The surface covered by this binder is mostly helical, with a few loop residues alongside, and it mixes exposed hydrophobic side chains with lysines and acidic groups. It belongs to a DUF3052 domain-containing protein from a Flavobacteriaceae bacterium, and the binder is a nanobody. All structures and changes in binding described here come from computation, not experiment.

Target sequence: MTKRSSTTPLYKKLGITNDSNILVLNSPKSYIDFFSDFPVNVNIHITENRRQFEFIHVFVQTTEELEMFFKIAKKSLNNKGLLWISWPKKTSKIVSELDKFMILKYGLANGLVDTKVVSVDENWSGHKFVVRLCDRG

Starting nanobody, numbered sequentially rather than by an antibody scheme: QVKLQESGGGLVQPGESLTLSCAVSVRISSLKFAGWYRQAPGKQREMVASIFSSGWKIYLDSVKGRFTVSRDNTKNTVKLQMNSLKPEDTAIYYCNALRLTSSGDEEYWGQGTQVTVSS

Structure prediction before any mutation:
């Protein structure tokens, strides 16, 4: 079999680096279980504290969850950090009213800039947001 | 073809109110979302308010509590009630909508209506 297709590992697509502290909110399973390969020395926090994070990943199934966890994530996000918001795919068994347009518009309305969307796994999509350059300061 | 026609713009004093209206040429129930963007001179266009088919509404942080987006399915209109207007709200306001079709999702824009809040 030729290896012509390039498959970037999920951790690279998400931007998780070695020796980091990350915040993961409302994950449907152990976060490590999404990955076939994972960086070394990553501390996965599952509840917020008073520290700032350069990487946050939030999983949501309803608009209520989106609003609640977004507030937590935004307060915890370093101004150079990455915020991933994941919601169930239409093809998932998880019933959800959320779609890519709701996630996009919500992030934009709340002071963030979108960059890309990826597939996290067969059930979850993820949308990457960053702080606007004019708000980094 | 979906047509969006804005009305209700104008010149007002700070603290006054305006209601923008957007007539939509198809049933509003066929839209995934409708709402409003604005663009001030020299600035990027920004989302102001959107209402989704579920009734969920989102607002730009700077207009929360002052602006209200709504829809009237009977009249096929989307409205933006703008209260406590400030000079920084001065912009061209655009109606925006997404229609679900059998061939894909299609996004539409109106021609814009000027809102000017005097300094």
């Amino acid at each position: 079999m030729t290896k012509r297709s390039s498959t970037t590992p999920l951790y690279k697509k998400l931007g998780i680096t070695n020796d980091s502290n990350i915040l993961v909110l409302n994950s449907p399973k152990s976060y490590i279980d999404f990955f076939s390969d994972f960086p070394v020395n990553v501390n996965i926090h599952i509840t917020e504290n008073r520290r700032q994070f350069e990487f946050i990943h939030v999983f949501v199934q309803t608009t209520e969850e989106l609003e609640m966890f977004f507030k937590i994530a935004k307060k915890s996000l370093n101004n150079k950090g990455l915020l991933w918001i994941s919601w169930p795919k239409k093809t998932s068994k998880i019933v959800s009213e959320l779609d890519k347009f709701m996630i996009l518009k919500y992030g934009l309305a709340n002071g963030l800039v979108d960059t890309k969307v990826v597939s996290v796994d067969e059930n979850w999509s993820g949308h990457k947001f960053v702080v606007r350059l004019c708000d980094r300061g | 073809q979906v047509k969006l026609q804005e009305s209700g713009g104008g010149l007002v004093q700070p603290g006054e109110s305006l209601t923008l209206s957007c007539a939509v040429s198809v049933r509003i129930s066929s839209l995934k979302f409708a709402g409003w963007y604005r663009q001030a001179p020299g600035k990027q266009r920004e989302m102001v308010a959107s209402i989704f088919s579920s009734g969920w509404k989102i607002y730009l942080d700077s207009v929360k509590g002052r602006f209200t987006v709504s829809r009237d399915n009977t009249k096929n209109t989307v409205k933006l009630q703008m209260n406590s207007l400030k000079p920084e709200d001065t912009a061209i306001y655009y109606c925006n909508a997404l229609r679900l079709t059998s061939s894909g999702d299609e996004e539409y824009w109106g021609q814009g209506t000027q809102v000017t809040v005097s300094s």

In the starting model, the binder's Phe33, Phe52 and Leu98 gather around target Phe101, while its Trp56 lies against neighboring helical residues. Binder Lys32 pairs with target Asp99, and framework Tyr37 hydrogen bonds to target Lys105. Each candidate is compared with the parent sequence, meaning the best design so far.

The first candidate swaps glycine 104 to aspartate in CDR3, and computed binding goes up. Neither residue keeps a steady hold on the target, so the contacts do not explain the gain. Asp104 enters the parent sequence.

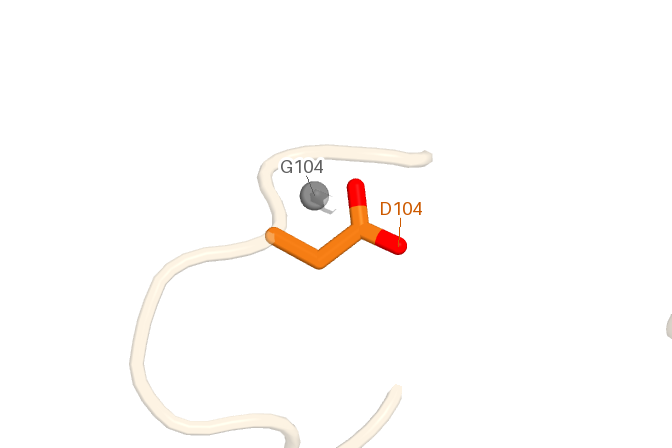
Glycine 104 to aspartate, with old in gray and new in orange; target residues, blue in close-ups, are too distant to appear here. Each close-up shows one of several predicted models, with close polar atoms joined by dashes; a bond that most other predictions lack is treated as absent in the text.

Changing threonine 101 to arginine, also in CDR3, leaves predicted binding about the same. The longer, positive side chain finds no lasting partner, just as threonine finds none, and the parent sequence keeps threonine.

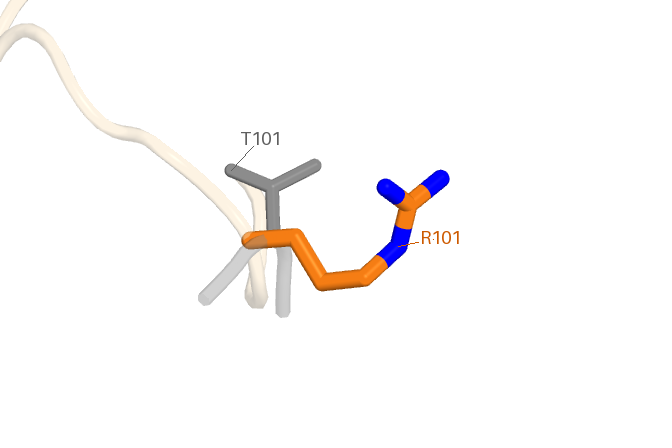
Threonine 101 to arginine, with no target residue near enough to draw.

In CDR2, serine 54 to tyrosine is expected to hurt. Serine grazes target Met102, whereas tyrosine makes no stable contact. The large ring may simply fit poorly at this edge of the interface.

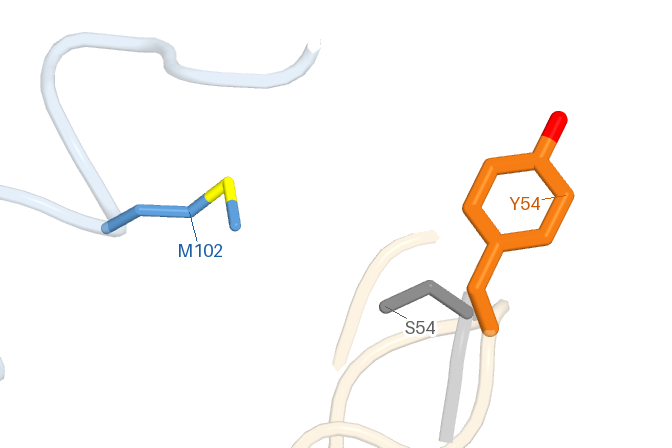
Serine 54 to tyrosine, with target Met102.

Swapping leucine 98 to phenylalanine in CDR3 comes out far behind in the prediction. Both side chains rest against target Phe101, but the salt bridge from binder Asp105 to target Lys100 disappears. A plausible reading is that the bulkier, rigid ring displaces the rest of the loop.

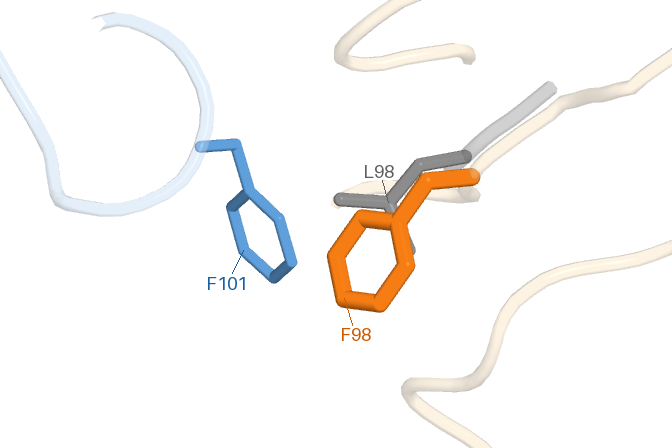
Leucine 98 to phenylalanine, with target Phe101.

With aspartate 105 to isoleucine in CDR3, computed binding falls sharply. Isoleucine still meets target Phe101 but cannot replace the salt bridge to target Lys100. Binder Leu100 gains contact with target Phe101 while binder Phe33 loses it, and a backbone hydrogen bond from binder Asp61 to target Ala109 goes too. The charge pair may help seat the whole nanobody.

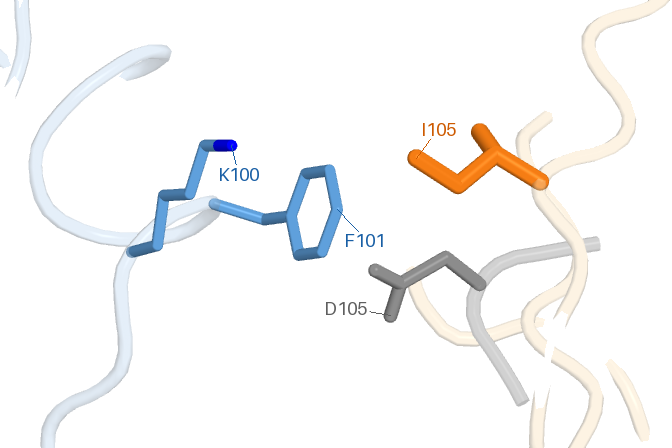
Aspartate 105 to isoleucine, with target Lys100 and Phe101.

The next candidate combines phenylalanine 33 to isoleucine, tryptophan 56 to arginine and aspartate 105 to tyrosine, one in each CDR, and it underperforms badly in silico. In the parent sequence, Phe33 touches target Phe101 and Lys105, and Asp105 pairs with target Lys100. Binder Trp56 spreads over target Thr63, Leu66, Glu67, Met102 and Tyr106, hydrogen bonding to Glu67. The variant cannot be placed reliably on the target, and no single swap can be blamed.

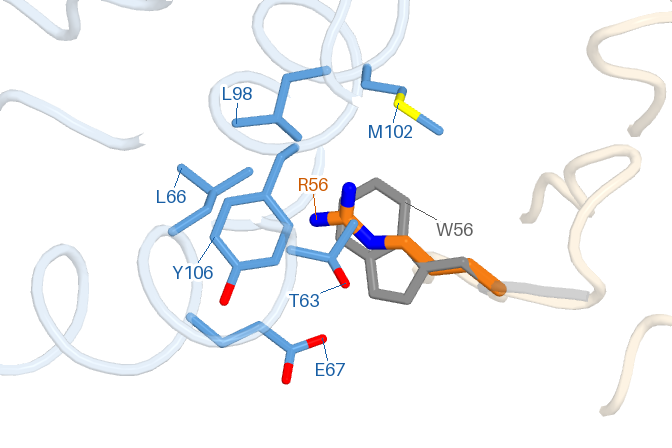
Tryptophan 56 to arginine, overlaid on the parent's pose, with target Thr63, Leu66, Glu67, Leu98, Met102 and Tyr106.

Lysine 32 to arginine and phenylalanine 33 to glutamine in CDR1, together with tryptophan 56 to serine, are expected to give a much weaker binder. No dependable bound arrangement emerges. Arginine could in principle preserve the salt bridge to target Asp99, so the loss of two aromatic rings is the likelier cause, though the swaps are not separated.

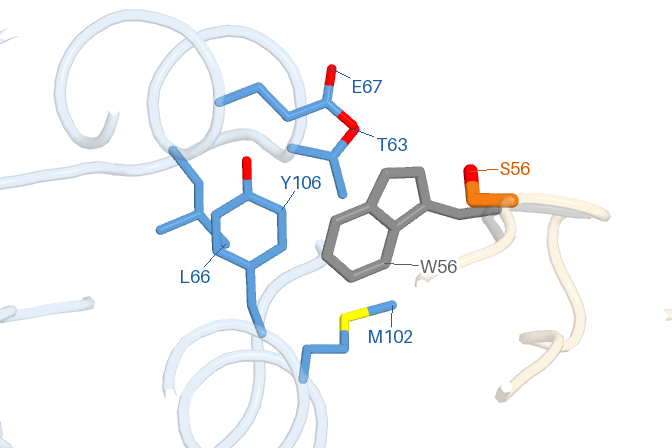
Tryptophan 56 to serine, overlaid on the parent's pose, with target Thr63, Leu66, Glu67, Met102 and Tyr106.

A candidate carrying lysine 32 to histidine, tryptophan 56 to threonine and aspartate 105 to methionine lands far behind in the prediction. Its position on the target is again uncertain. Binder Phe33 remains, but apparently cannot compensate for losing both the broad indole ring and the charged partners of target Asp99 and Lys100.

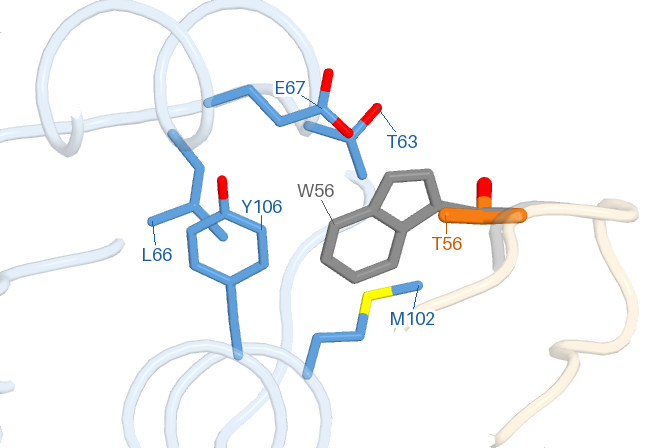
Tryptophan 56 to threonine, overlaid on the parent's pose, with target Thr63, Leu66, Glu67, Met102 and Tyr106.

Phenylalanine 52 to tyrosine in CDR2 is expected to hurt greatly. Phenylalanine nestles among target Phe101, Met102 and Lys105, while tyrosine retains only Met102. The sole difference is a hydroxyl group, which probably lacks room here or is costly to bury away from water.

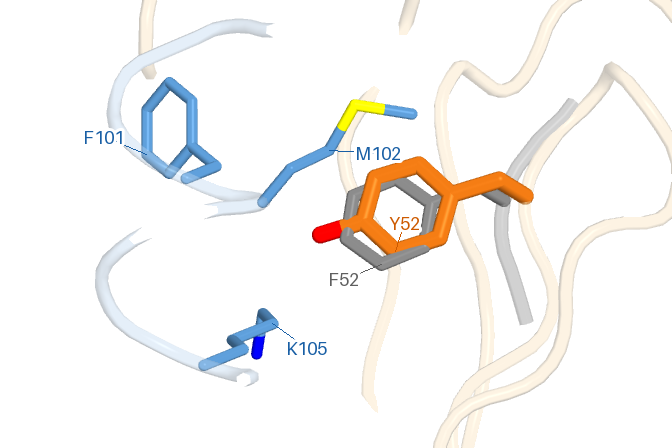
Phenylalanine 52 to tyrosine, with target Phe101, Met102 and Lys105.

In CDR1, phenylalanine 33 to tyrosine lowers computed binding. Either ring lies against target Phe101 and Lys105, so the contacts do not account for the drop. A polar hydroxyl in largely nonpolar surroundings is one possible cost.

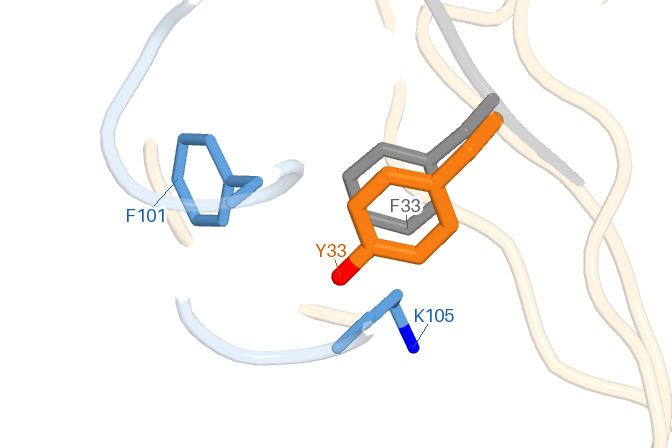
Phenylalanine 33 to tyrosine, with target Phe101 and Lys105.

Swapping leucine 98 to glycine in CDR3 comes out ahead in the prediction. The leucine's contact with target Phe101 vanishes, but binder Leu100 now settles against target Asp99 and Phe101, and binder Lys32 adds packing against Asp99. Since phenylalanine fares far worse at this position, less bulk or more flexibility may let the neighbors fit more closely. Gly98 joins Asp104 in the parent sequence.

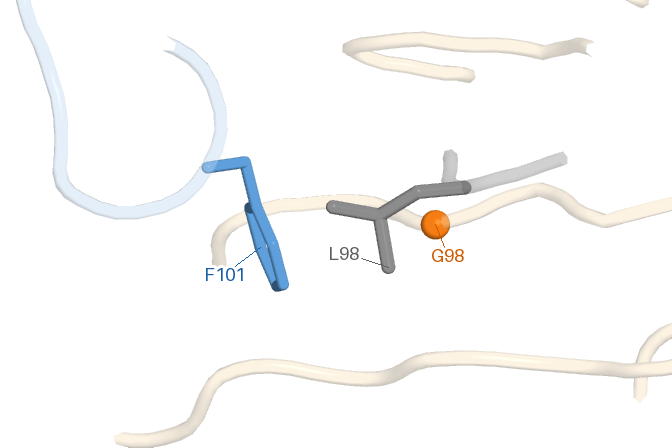
Leucine 98 to glycine, with target Phe101.

Serine 30 to aspartate in CDR1 makes no appreciable difference in silico. Neither side chain engages the target consistently, and the parent sequence stays as it is.

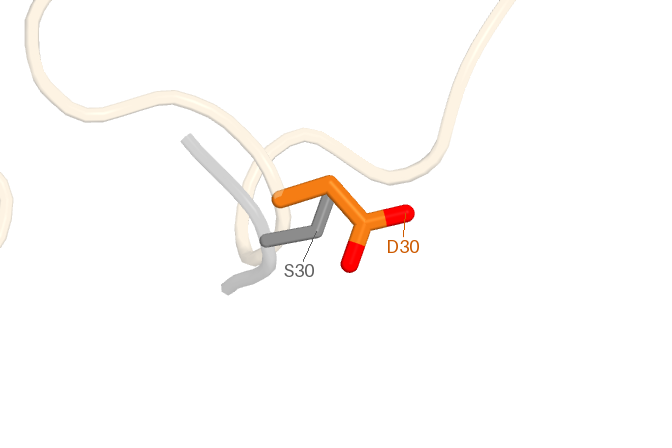
Serine 30 to aspartate, with no target residue near enough to draw.

Reversing a CDR3 charge, arginine 99 to aspartate, comes out level in the prediction. Arginine only brushes target Phe101, and aspartate has no steady contact. Binder Glu107 gains packing against Phe101 as binder Leu100 leaves target Asp99 and Phe101, so the changes may cancel. The swap is not kept.

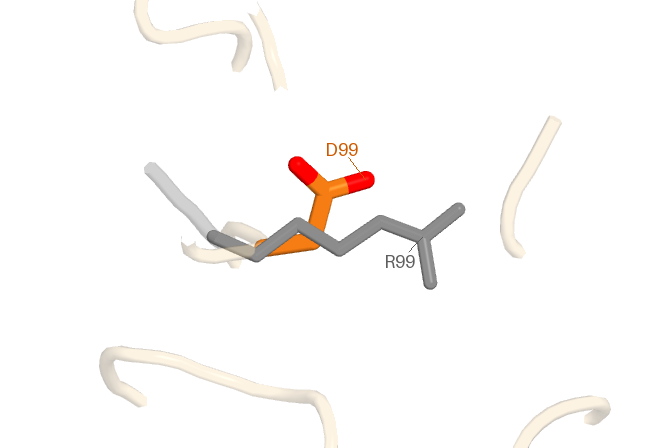
Arginine 99 to aspartate, with no target residue near enough to draw.

Combining serine 30 to aspartate with two CDR3 swaps, leucine 100 to alanine and glutamate 106 to serine, outperforms the parent sequence in silico. Alanine keeps the contact with target Phe101 but gives up target Asp99, and serine loses glutamate's faint touch on Phe101. Binder Glu107 now leans on that ring, while binder Lys32 loses its packing against Asp99. Because the swap at position 30 is neutral alone, the smaller CDR3 side chains may be helping the loop settle, but neither is tested separately. All three swaps are carried forward.

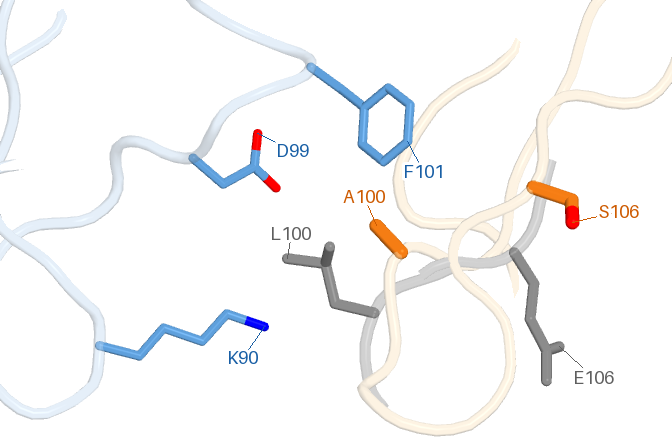
Leucine 100 to alanine and glutamate 106 to serine, with target Lys90, Asp99 and Phe101.

On its own, aspartate 105 to tyrosine is expected to make a weaker binder. The ring lies against target Lys100 and Phe101, but the salt bridge to Lys100 is gone, and binder Glu107 loses its contact with Phe101. As with isoleucine, nonpolar contact seems a poor substitute for the charge pair.

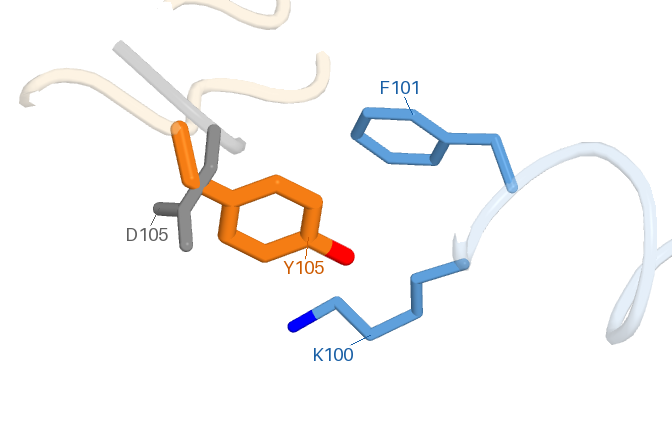
Aspartate 105 to tyrosine, with target Lys100 and Phe101.

Tyrosine 59 to valine in CDR2, with alanine 100 to tryptophan and glutamate 107 to tryptophan in CDR3, sends computed binding steeply down. Binder position 59 skims target Ala109 either way, and Trp100 loses alanine's contact with target Phe101. Binder Trp107 covers target Phe101, Leu104 and Lys105 but gives up glutamate's salt bridge to that lysine. Binder Ser50 gains packing and a hydrogen bond with target Lys105, while binder Lys32 comes close to the like charge of target Lys90. Poorer electrostatics may outweigh the new contacts, although each swap's share is unknown.

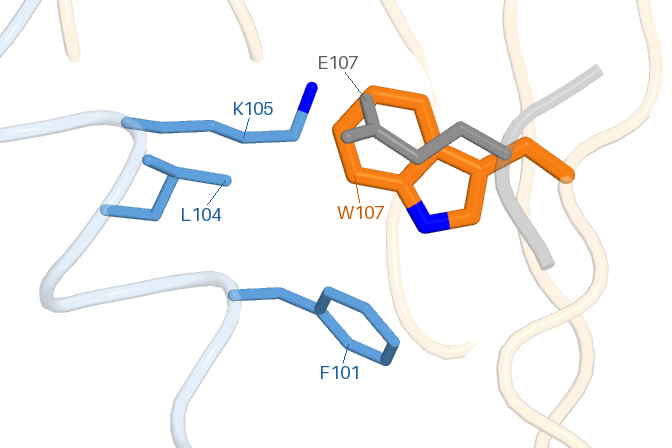
Glutamate 107 to tryptophan, with target Phe101, Leu104 and Lys105.

The single swap of glutamate 107 to histidine falls far behind in the prediction. Glutamate rests against target Phe101 and pairs with target Lys105, whereas the mostly neutral histidine holds neither. This suggests that a negative side chain of sufficient reach matters here.

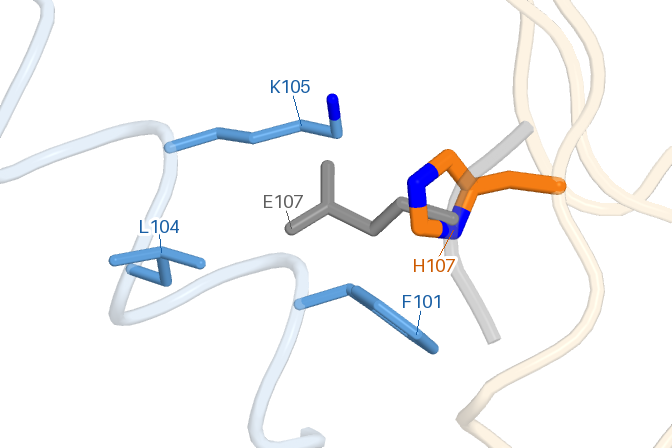
Glutamate 107 to histidine, with target Phe101, Leu104 and Lys105.

Serine 50 to arginine in CDR2 underperforms severely in silico. Serine just reaches target Lys105, and the variant has no trustworthy bound structure. A long, positive side chain beside that lysine would plausibly bring both crowding and repulsion.

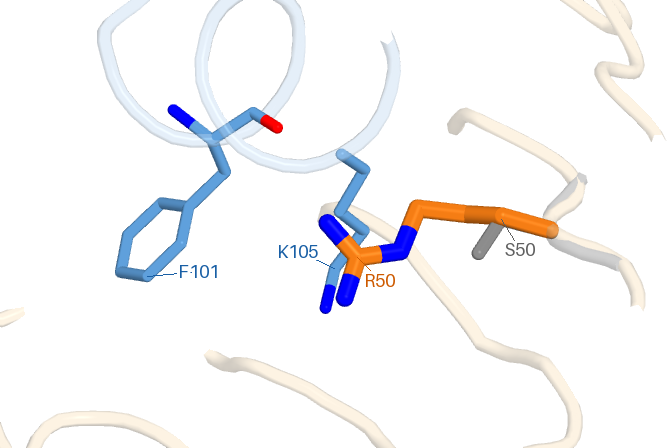
Serine 50 to arginine, overlaid on the parent's pose, with target Phe101 and Lys105.

The best design overall carries serine 30 to aspartate, leucine 98 to glycine, leucine 100 to alanine, glycine 104 to aspartate and glutamate 106 to serine. It is expected to be a much stronger binder than the starting nanobody, and its interface is modelled with confidence.

Final sequence: QVKLQESGGGLVQPGESLTLSCAVSVRISDLKFAGWYRQAPGKQREMVASIFSSGWKIYLDSVKGRFTVSRDNTKNTVKLQMNSLKPEDTAIYYCNAGRATSSDDSEYWGQGTQVTVSS

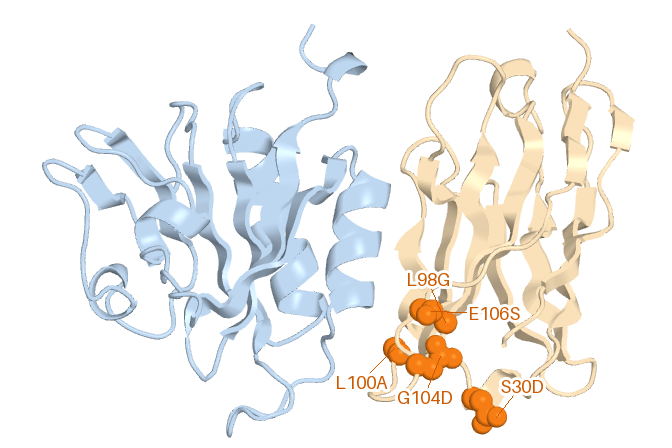
The whole final complex, with the target pale blue, the binder pale orange and side chains that differ from the start as orange spheres.

For this target, the predictions favor an aromatic core. Binder Phe33 and Phe52 cover target Phe101 and Lys105, and both do better without a hydroxyl. Binder Trp56 spans the patch around target Met102 and Tyr106 and hydrogen bonds to Glu67, though it is only ever replaced alongside other swaps. Binder Met47 and Ile58 extend the nonpolar contact.

Around that core, the predictions favor complementary charges: binder Asp105 for target Lys100, binder Glu107 for target Lys105 and, less directly tested, binder Lys32 for target Asp99. Target Lys105 also hydrogen bonds to the binder's Tyr37 and Asn96. Small side chains appear to suit the binder positions nearby, with glycine at 98, serine at 50 and 54, and possibly alanine at 100. The changes to avoid, by these predictions, are adding bulk at those positions, putting positive charge beside the target's lysines, and trading a salt bridge for hydrophobic surface.